Engineer: A tryptophan on a loop stands out at this site on the target, an SH3 domain-containing protein from Cyanophyceae. The binder is a nanobody.

The target sequence is: MPLRSSWLTKLGLVTLTIVSSFAIHSAVDAQARPWYRARCSFYGQNQPQASSIGCSVSQTSTRIVIEWDDGIVTTLELGWDGVWRSLPSQAGAQVNYYAASGEVAQVEIFSGPGQGLISINP

The starting nanobody is: QVQLVESGGGLVQAGGSLRLSCAASGRNLNILLMGWFRQAPGKEREFVAVVYVETGYTDYAHSVKGRFTISRDNAKNTVYLQMNSLKPEDTAVYYCAVLVLGSGGKYHPYWGQGTQVTVSS

This is the structural model for those sequences.
Amino acid sequence: MPLRSSWLTKLGLVTLTIVSSFAIHSAVDAQARPWYRARCSFYGQNQPQASSIGCSVSQTSTRIVIEWDDGIVTTLELGWDGVWRSLPSQAGAQVNYYAASGEVAQVEIFSGPGQGLISINP
Amino acid sequence: QVQLVESGGGLVQAGGSLRLSCAASGRNLNILLMGWFRQAPGKEREFVAVVYVETGYTDYAHSVKGRFTISRDNAKNTVYLQMNSLKPEDTAVYYCAVLVLGSGGKYHPYWGQGTQVTVSS
Repeated sequence: MPLRSSWLTKLGLVTLTIVSSFAIHSAVDAQARPWYRARCSFYGQNQPQASSIGCSVSQTSTRIVIEWDDGIVTTLELGWDGVWRSLPSQAGAQVNYYAASGEVAQVEIFSGPGQGLISINP
Repeated sequence: QVQLVESGGGLVQAGGSLRLSCAASGRNLNILLMGWFRQAPGKEREFVAVVYVETGYTDYAHSVKGRFTISRDNAKNTVYLQMNSLKPEDTAVYYCAVLVLGSGGKYHPYWGQGTQVTVSS
């Protein structure tokens, strides 16, 4: 679960002429990731007490990345079937948002090593 | 209520190139993902490439990385797949796909009818 780009761990550097388009796409992706600071809490399996620490959150309509200040990274991506999944485990998840701001408020991960509830307070 | 029209398929010699295109049309389209899948005879449909519309980020199946390039026309809801260095194992029906955020916040996948790509040795 701590992988920042676990969905994309297969990325390699390719030096073919068409690779210039790949490099352009990579640069656009890096520049288009908005990050904001928050406090993040995790309620894990068999853990009645939440841990709250600082986190940095990047949010688009199809991808959520949470970099926890302890070094753990949570990555969620929206699949072609309309289901959010945590990566790399592919565990199903649900994302809820604050109505006023549209920022992510909660992420529930249904199975696997990251199973639990994440609350995000910007 | 989304129509997808694929074009650009055909017969090509190994080592050759083809460019597929897919135009999405419909009212009030909020497209989140545009991409390509393929299905060879006797095999399951497999992911080929995706572009994330909001960010422009792209991703590819391992088997096509470095040979295929997905791109999108910003002015139109049109996605392209440039396929270079084609191999006989790239022979398949190629399907355009989009994921749309509909009213009520629900996600709707749409699929094209497919275009045949045949790579001869």

How do they meet?

Analyst: That tryptophan is target W80, and binder L33, F37, V50, A97 and L99 gather around it. Numbering runs sequentially along each chain, without an antibody scheme. All structures and binding outcomes here are computed predictions of the interface, unsupported by any experiment.

Engineer: Each trial modifies the best design so far, the parent sequence. What does L99R in CDR3 do?

Analyst: It is expected to be a much weaker binder. L99 rests against target L78 and W80, whereas the arginine variant has no reliable predicted placement. A charged group probably suits those nonpolar neighbours poorly.

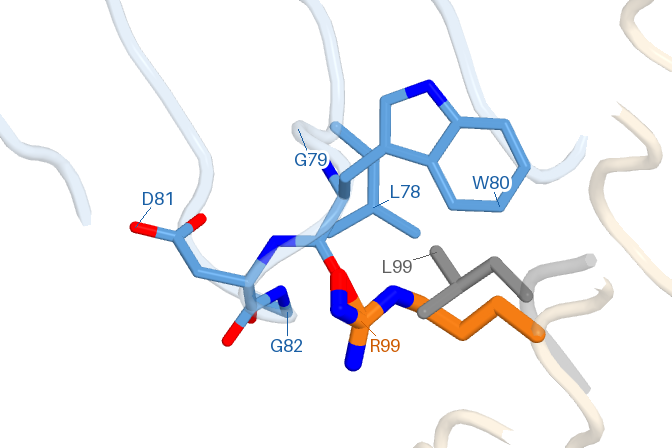
L99R is shown near target L78, W80 and D81, with the old side chain gray, the new one orange and target residues blue. Only one of the repeated predictions is pictured each time, with dashes for its possible hydrogen bonds; a bond that most other predictions lack is treated as absent in the text.

Engineer: What about Y57I in CDR2?

Analyst: That design is more likely to bind, by the model, and becomes the parent sequence. Y57 lies against target D29, while I57 meets target V28 in a shifted pose, and binder Y52 loses its contact with target T62. Pairing aliphatic side chains may help, though the shift could also contribute.

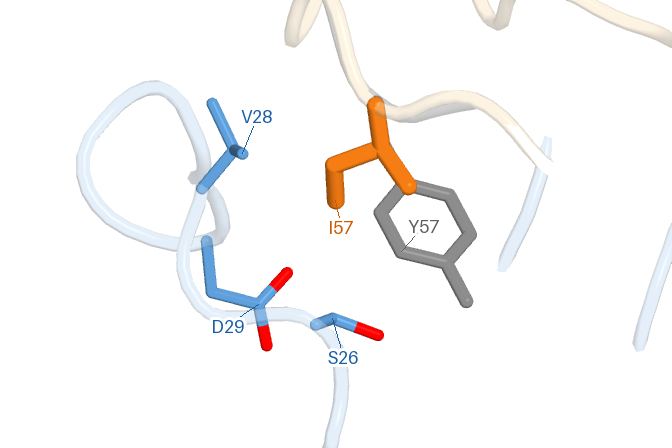
Y57I is shown with target S26, V28 and D29, the old binder laid onto the new pose.

Engineer: And L32Y in CDR1?

Analyst: By the model, it is far less likely to bind. L32 touches target T62, and with tyrosine the complex cannot be placed with confidence. The larger, rigid ring may not fit there.

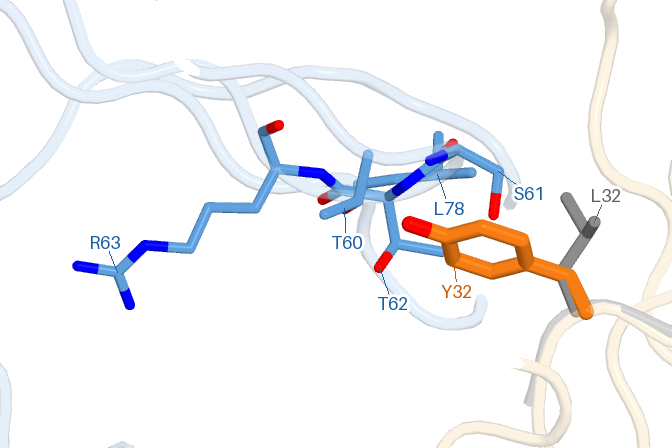
L32Y is overlaid on the earlier pose near target S61, T62 and R63.

Engineer: How does T55V in CDR2 fare?

Analyst: Predicted binding is about the same, so T55 stays. The pose moves, but either residue contacts target A32. Their shapes are similar, which suggests that the threonine hydroxyl contributes little.

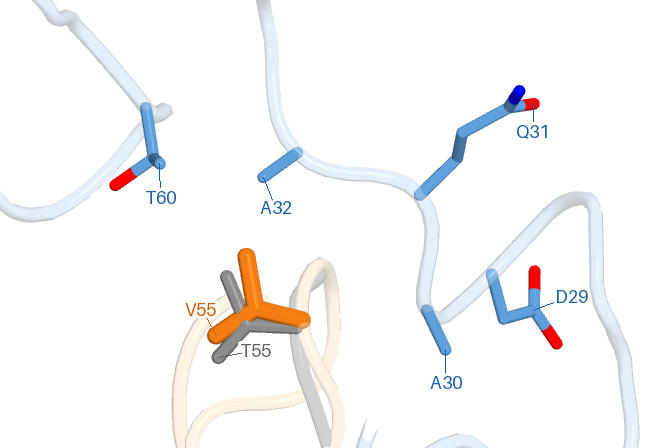
T55V appears near target A32 and T60, with the old binder laid onto the new pose.

Engineer: What happens with P109D in CDR3?

Analyst: This replacement is expected to give a weaker binder. Both residues only graze target W80, and binder L32 loses its contact with target T62. Aspartate seems to bring a charge without gaining a partner for it.

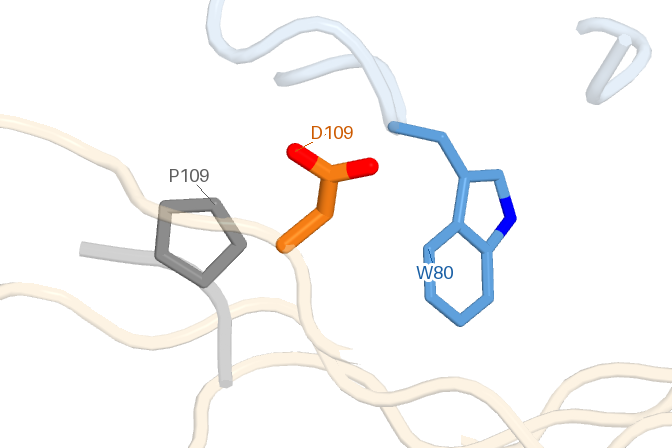
P109D is shown beside target W80.

Engineer: And Y107F, in the same loop?

Analyst: A much weaker binder is expected. Y107 sits against target L78 and G82 and hydrogen bonds to target W84, while the variant has no dependable pose. Phenylalanine lacks only the hydroxyl, so that hydrogen bond is probably important.

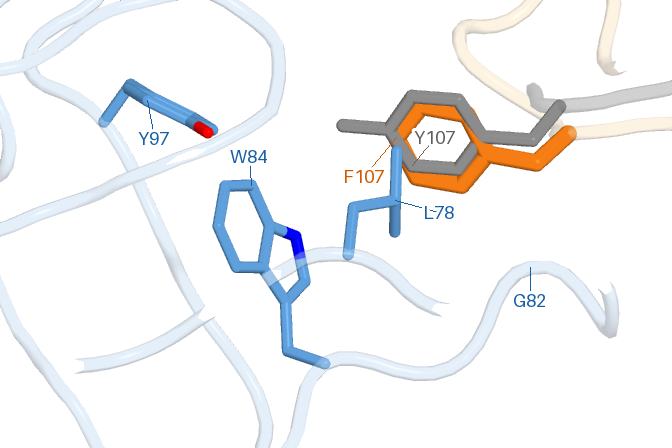
Y107F is shown among target L78, G82, W84 and Y97.

Engineer: What does G35L in CDR1 do?

Analyst: It makes the nanobody far less likely to bind, by the model. G35 just brushes target W80, and leucine leaves the docking uncertain. Having no side chain, glycine may leave room for the tryptophan ring.

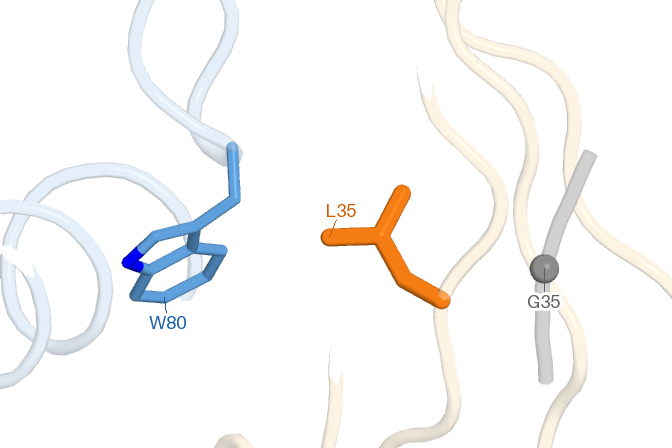
G35L is shown next to target W80.

Engineer: And G35P?

Analyst: This too is expected to be a much weaker binder. Glycine's light touch on target W80 gives way to a complex with no trustworthy arrangement. Proline could crowd the same space or distort the backbone.

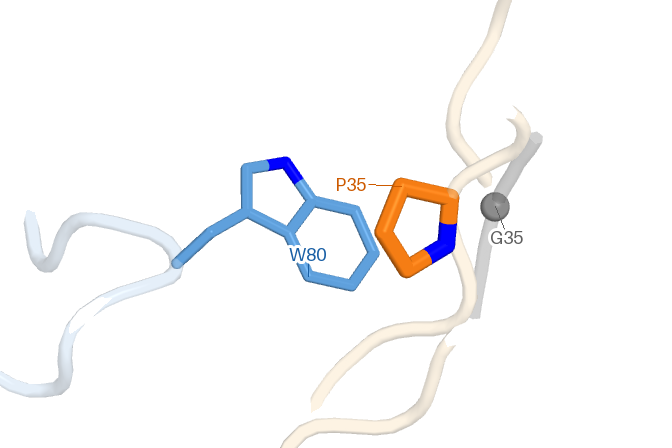
G35P is overlaid on the earlier pose beside target W80.

Engineer: How about E54I in CDR2?

Analyst: The model makes it far less likely to bind. E54 leans on target T60 and hydrogen bonds to both the backbone and side chain of target S61. An isoleucine side chain cannot form those bonds, which may be why no convincing pose emerges.

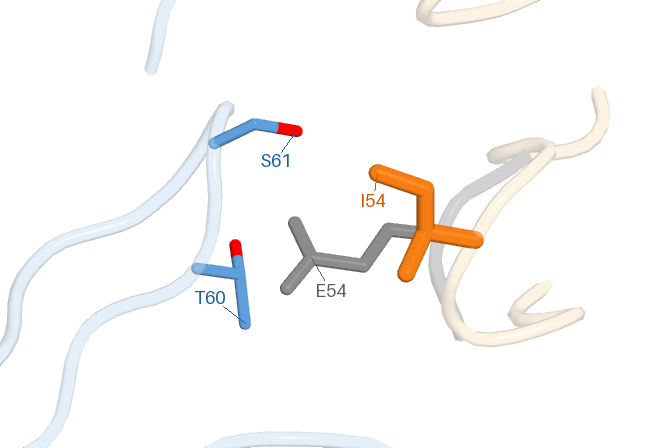
E54I is overlaid on the earlier pose with target T60 and S61.

Engineer: What comes of L33E in CDR1?

Analyst: It is expected to be a far weaker binder. L33 contacts target T62 and W80, but the glutamate variant cannot be positioned reliably. Burying a carboxylate beside the tryptophan is probably costly.

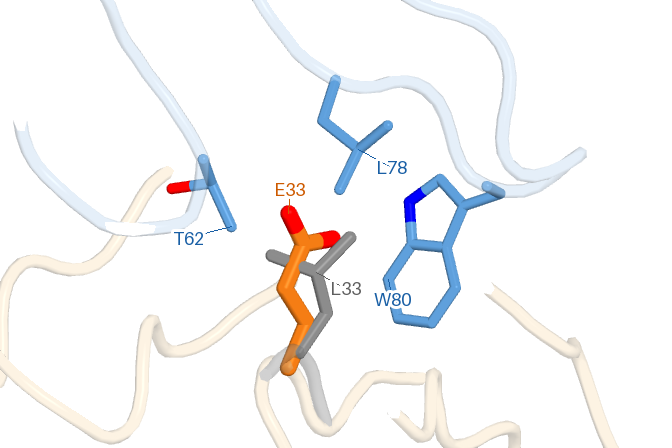
L33E is overlaid on the earlier pose near target T62, L78 and W80.

Engineer: And V50L in CDR2?

Analyst: That variant is much less likely to bind, by the model. V50 presses against target W80, and with leucine there is no confidently predicted complex. Both are nonpolar, so size or branching is the likely problem.

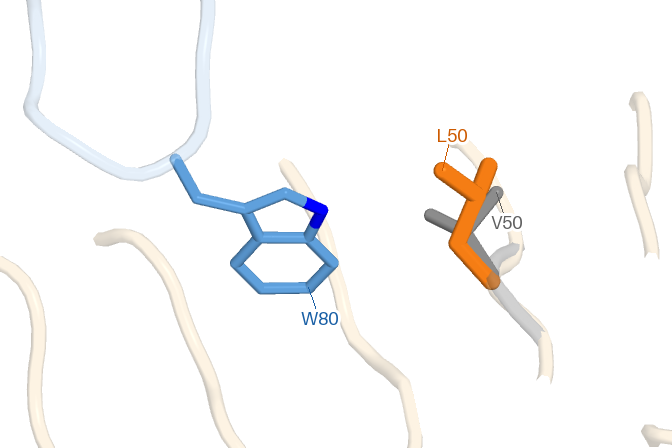
V50L is overlaid on the earlier pose beside target W80.

Engineer: The parent sequence still carries only Y57I. What does L33M do to it?

Analyst: The result is expected to be a stronger binder, making Y57I+L33M the parent sequence. Where leucine touches target T62 and W80, methionine touches G79 and W80. Binder Y52 regains target T62 but loses its hydrogen bond to target E77. A flexible chain that stays nonpolar, unlike glutamate, may fit better around the tryptophan.

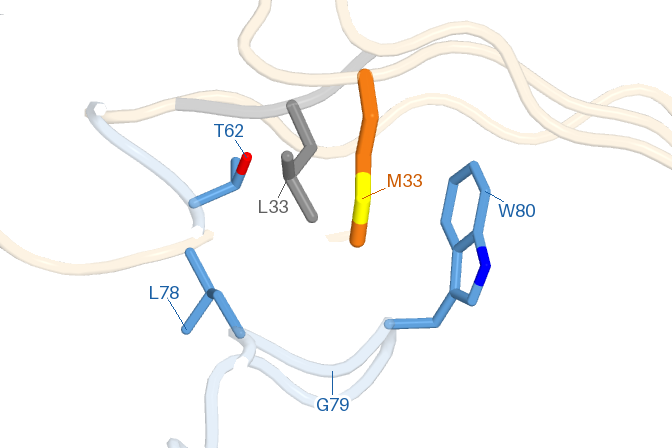
L33M is shown with target T62, L78, G79 and W80.

Engineer: What about G35I in CDR1?

Analyst: By the model, it is far less likely to bind. Isoleucine makes fuller contact with target W80 than glycine does, and binder M33 picks up target L78. However, the pose shifts, and binder V50 and A97 both lose W80. Together with leucine and proline, this suggests that a side chain here keeps the ring from settling into its pocket.

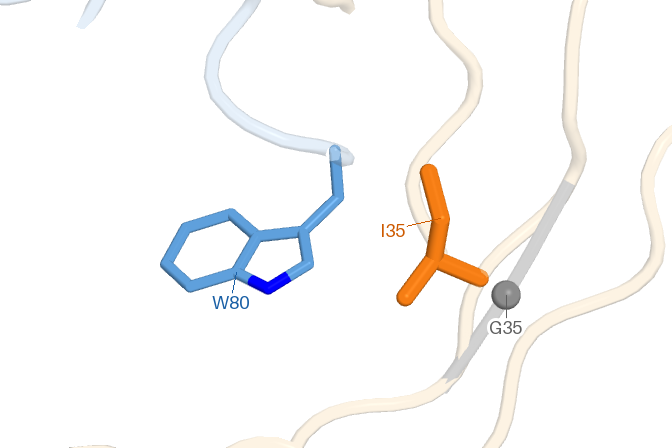
G35I appears beside target W80, with the old binder laid onto the new pose.

Engineer: How does P109T in CDR3 turn out?

Analyst: It is more likely to bind, by the model, and joins the parent sequence. Proline only skims target W80, whereas threonine hydrogen bonds to that residue's backbone. Threonine's side chain can donate a hydrogen bond and charged aspartate's cannot, which may explain their opposite outcomes.

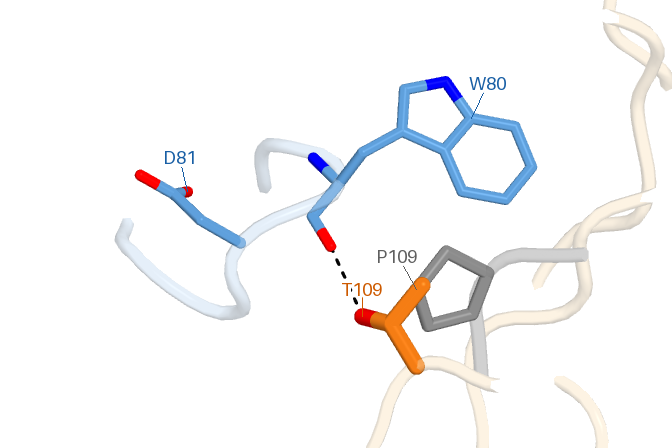
P109T is shown with target W80 and D81.

Engineer: And V98G in CDR3?

Analyst: It is about as likely to bind as the parent sequence, by the model, and V98 is kept. Either residue makes only glancing contact with target W80, so this side chain probably adds little to the interface.

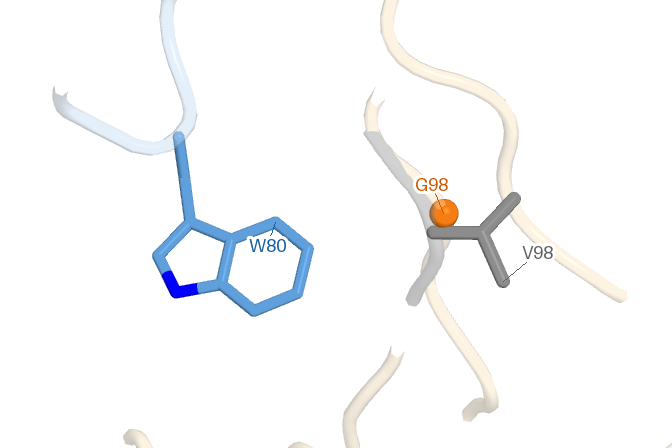
V98G is shown near target W80.

Engineer: What does Y107W in CDR3 do?

Analyst: It is expected to give a much weaker binder and is not kept. Tryptophan retains the contacts with target L78 and G82 but loses the hydrogen bond to target W84. The pose shifts, and binder Y52 recovers its bond to target E77. As with phenylalanine, an aromatic ring without tyrosine's hydroxyl appears insufficient.

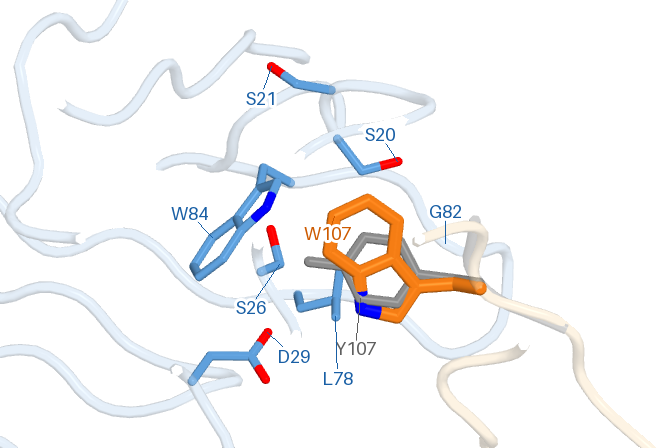
Y107W appears with target L78, G82 and W84, the old binder laid onto the new pose.

Engineer: Which design is best overall?

Analyst: Y57I+L33M+P109T, which has a confidently predicted interface and is expected to be a much stronger binder than the start.

Its sequence is: QVQLVESGGGLVQAGGSLRLSCAASGRNLNILMMGWFRQAPGKEREFVAVVYVETGITDYAHSVKGRFTISRDNAKNTVYLQMNSLKPEDTAVYYCAVLVLGSGGKYHTYWGQGTQVTVSS

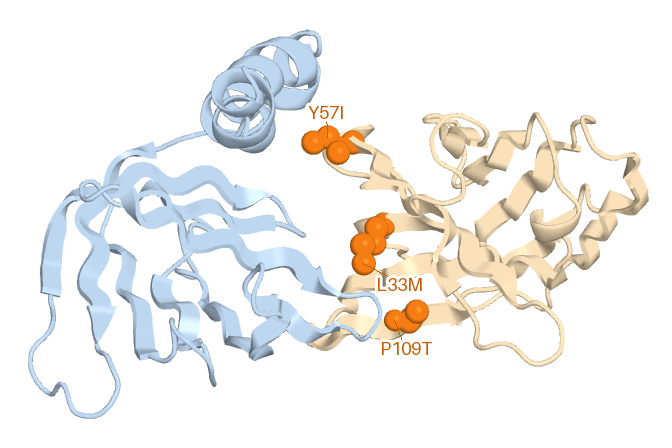
The whole final complex is shown with the target pale blue, the binder pale orange and the side chains that differ from the start as orange spheres.

Engineer: So what does this target want from a binder?

Analyst: The predictions favor a nonpolar pocket for target W80, lined by binder M33, F37, V50, A97 and L99, with G35 apparently leaving room for the ring. Around it they favor specific hydrogen bonds: binder E54 to target S61, binder Y107 to target W84, and binder T109 to the backbone of target W80.

Elsewhere on the binder, isoleucine is preferred to tyrosine at 57, although the final contacts do not explain why. Positions 55 and 98 tolerate the replacements tried.

The predictions argue against glutamate at 33, arginine at 99 and aspartate at 109, all of which put charge near the tryptophan. They also disfavor added bulk at 32, 35 or 50, and replacements at 54 or 107 that give up the hydrogen bonds.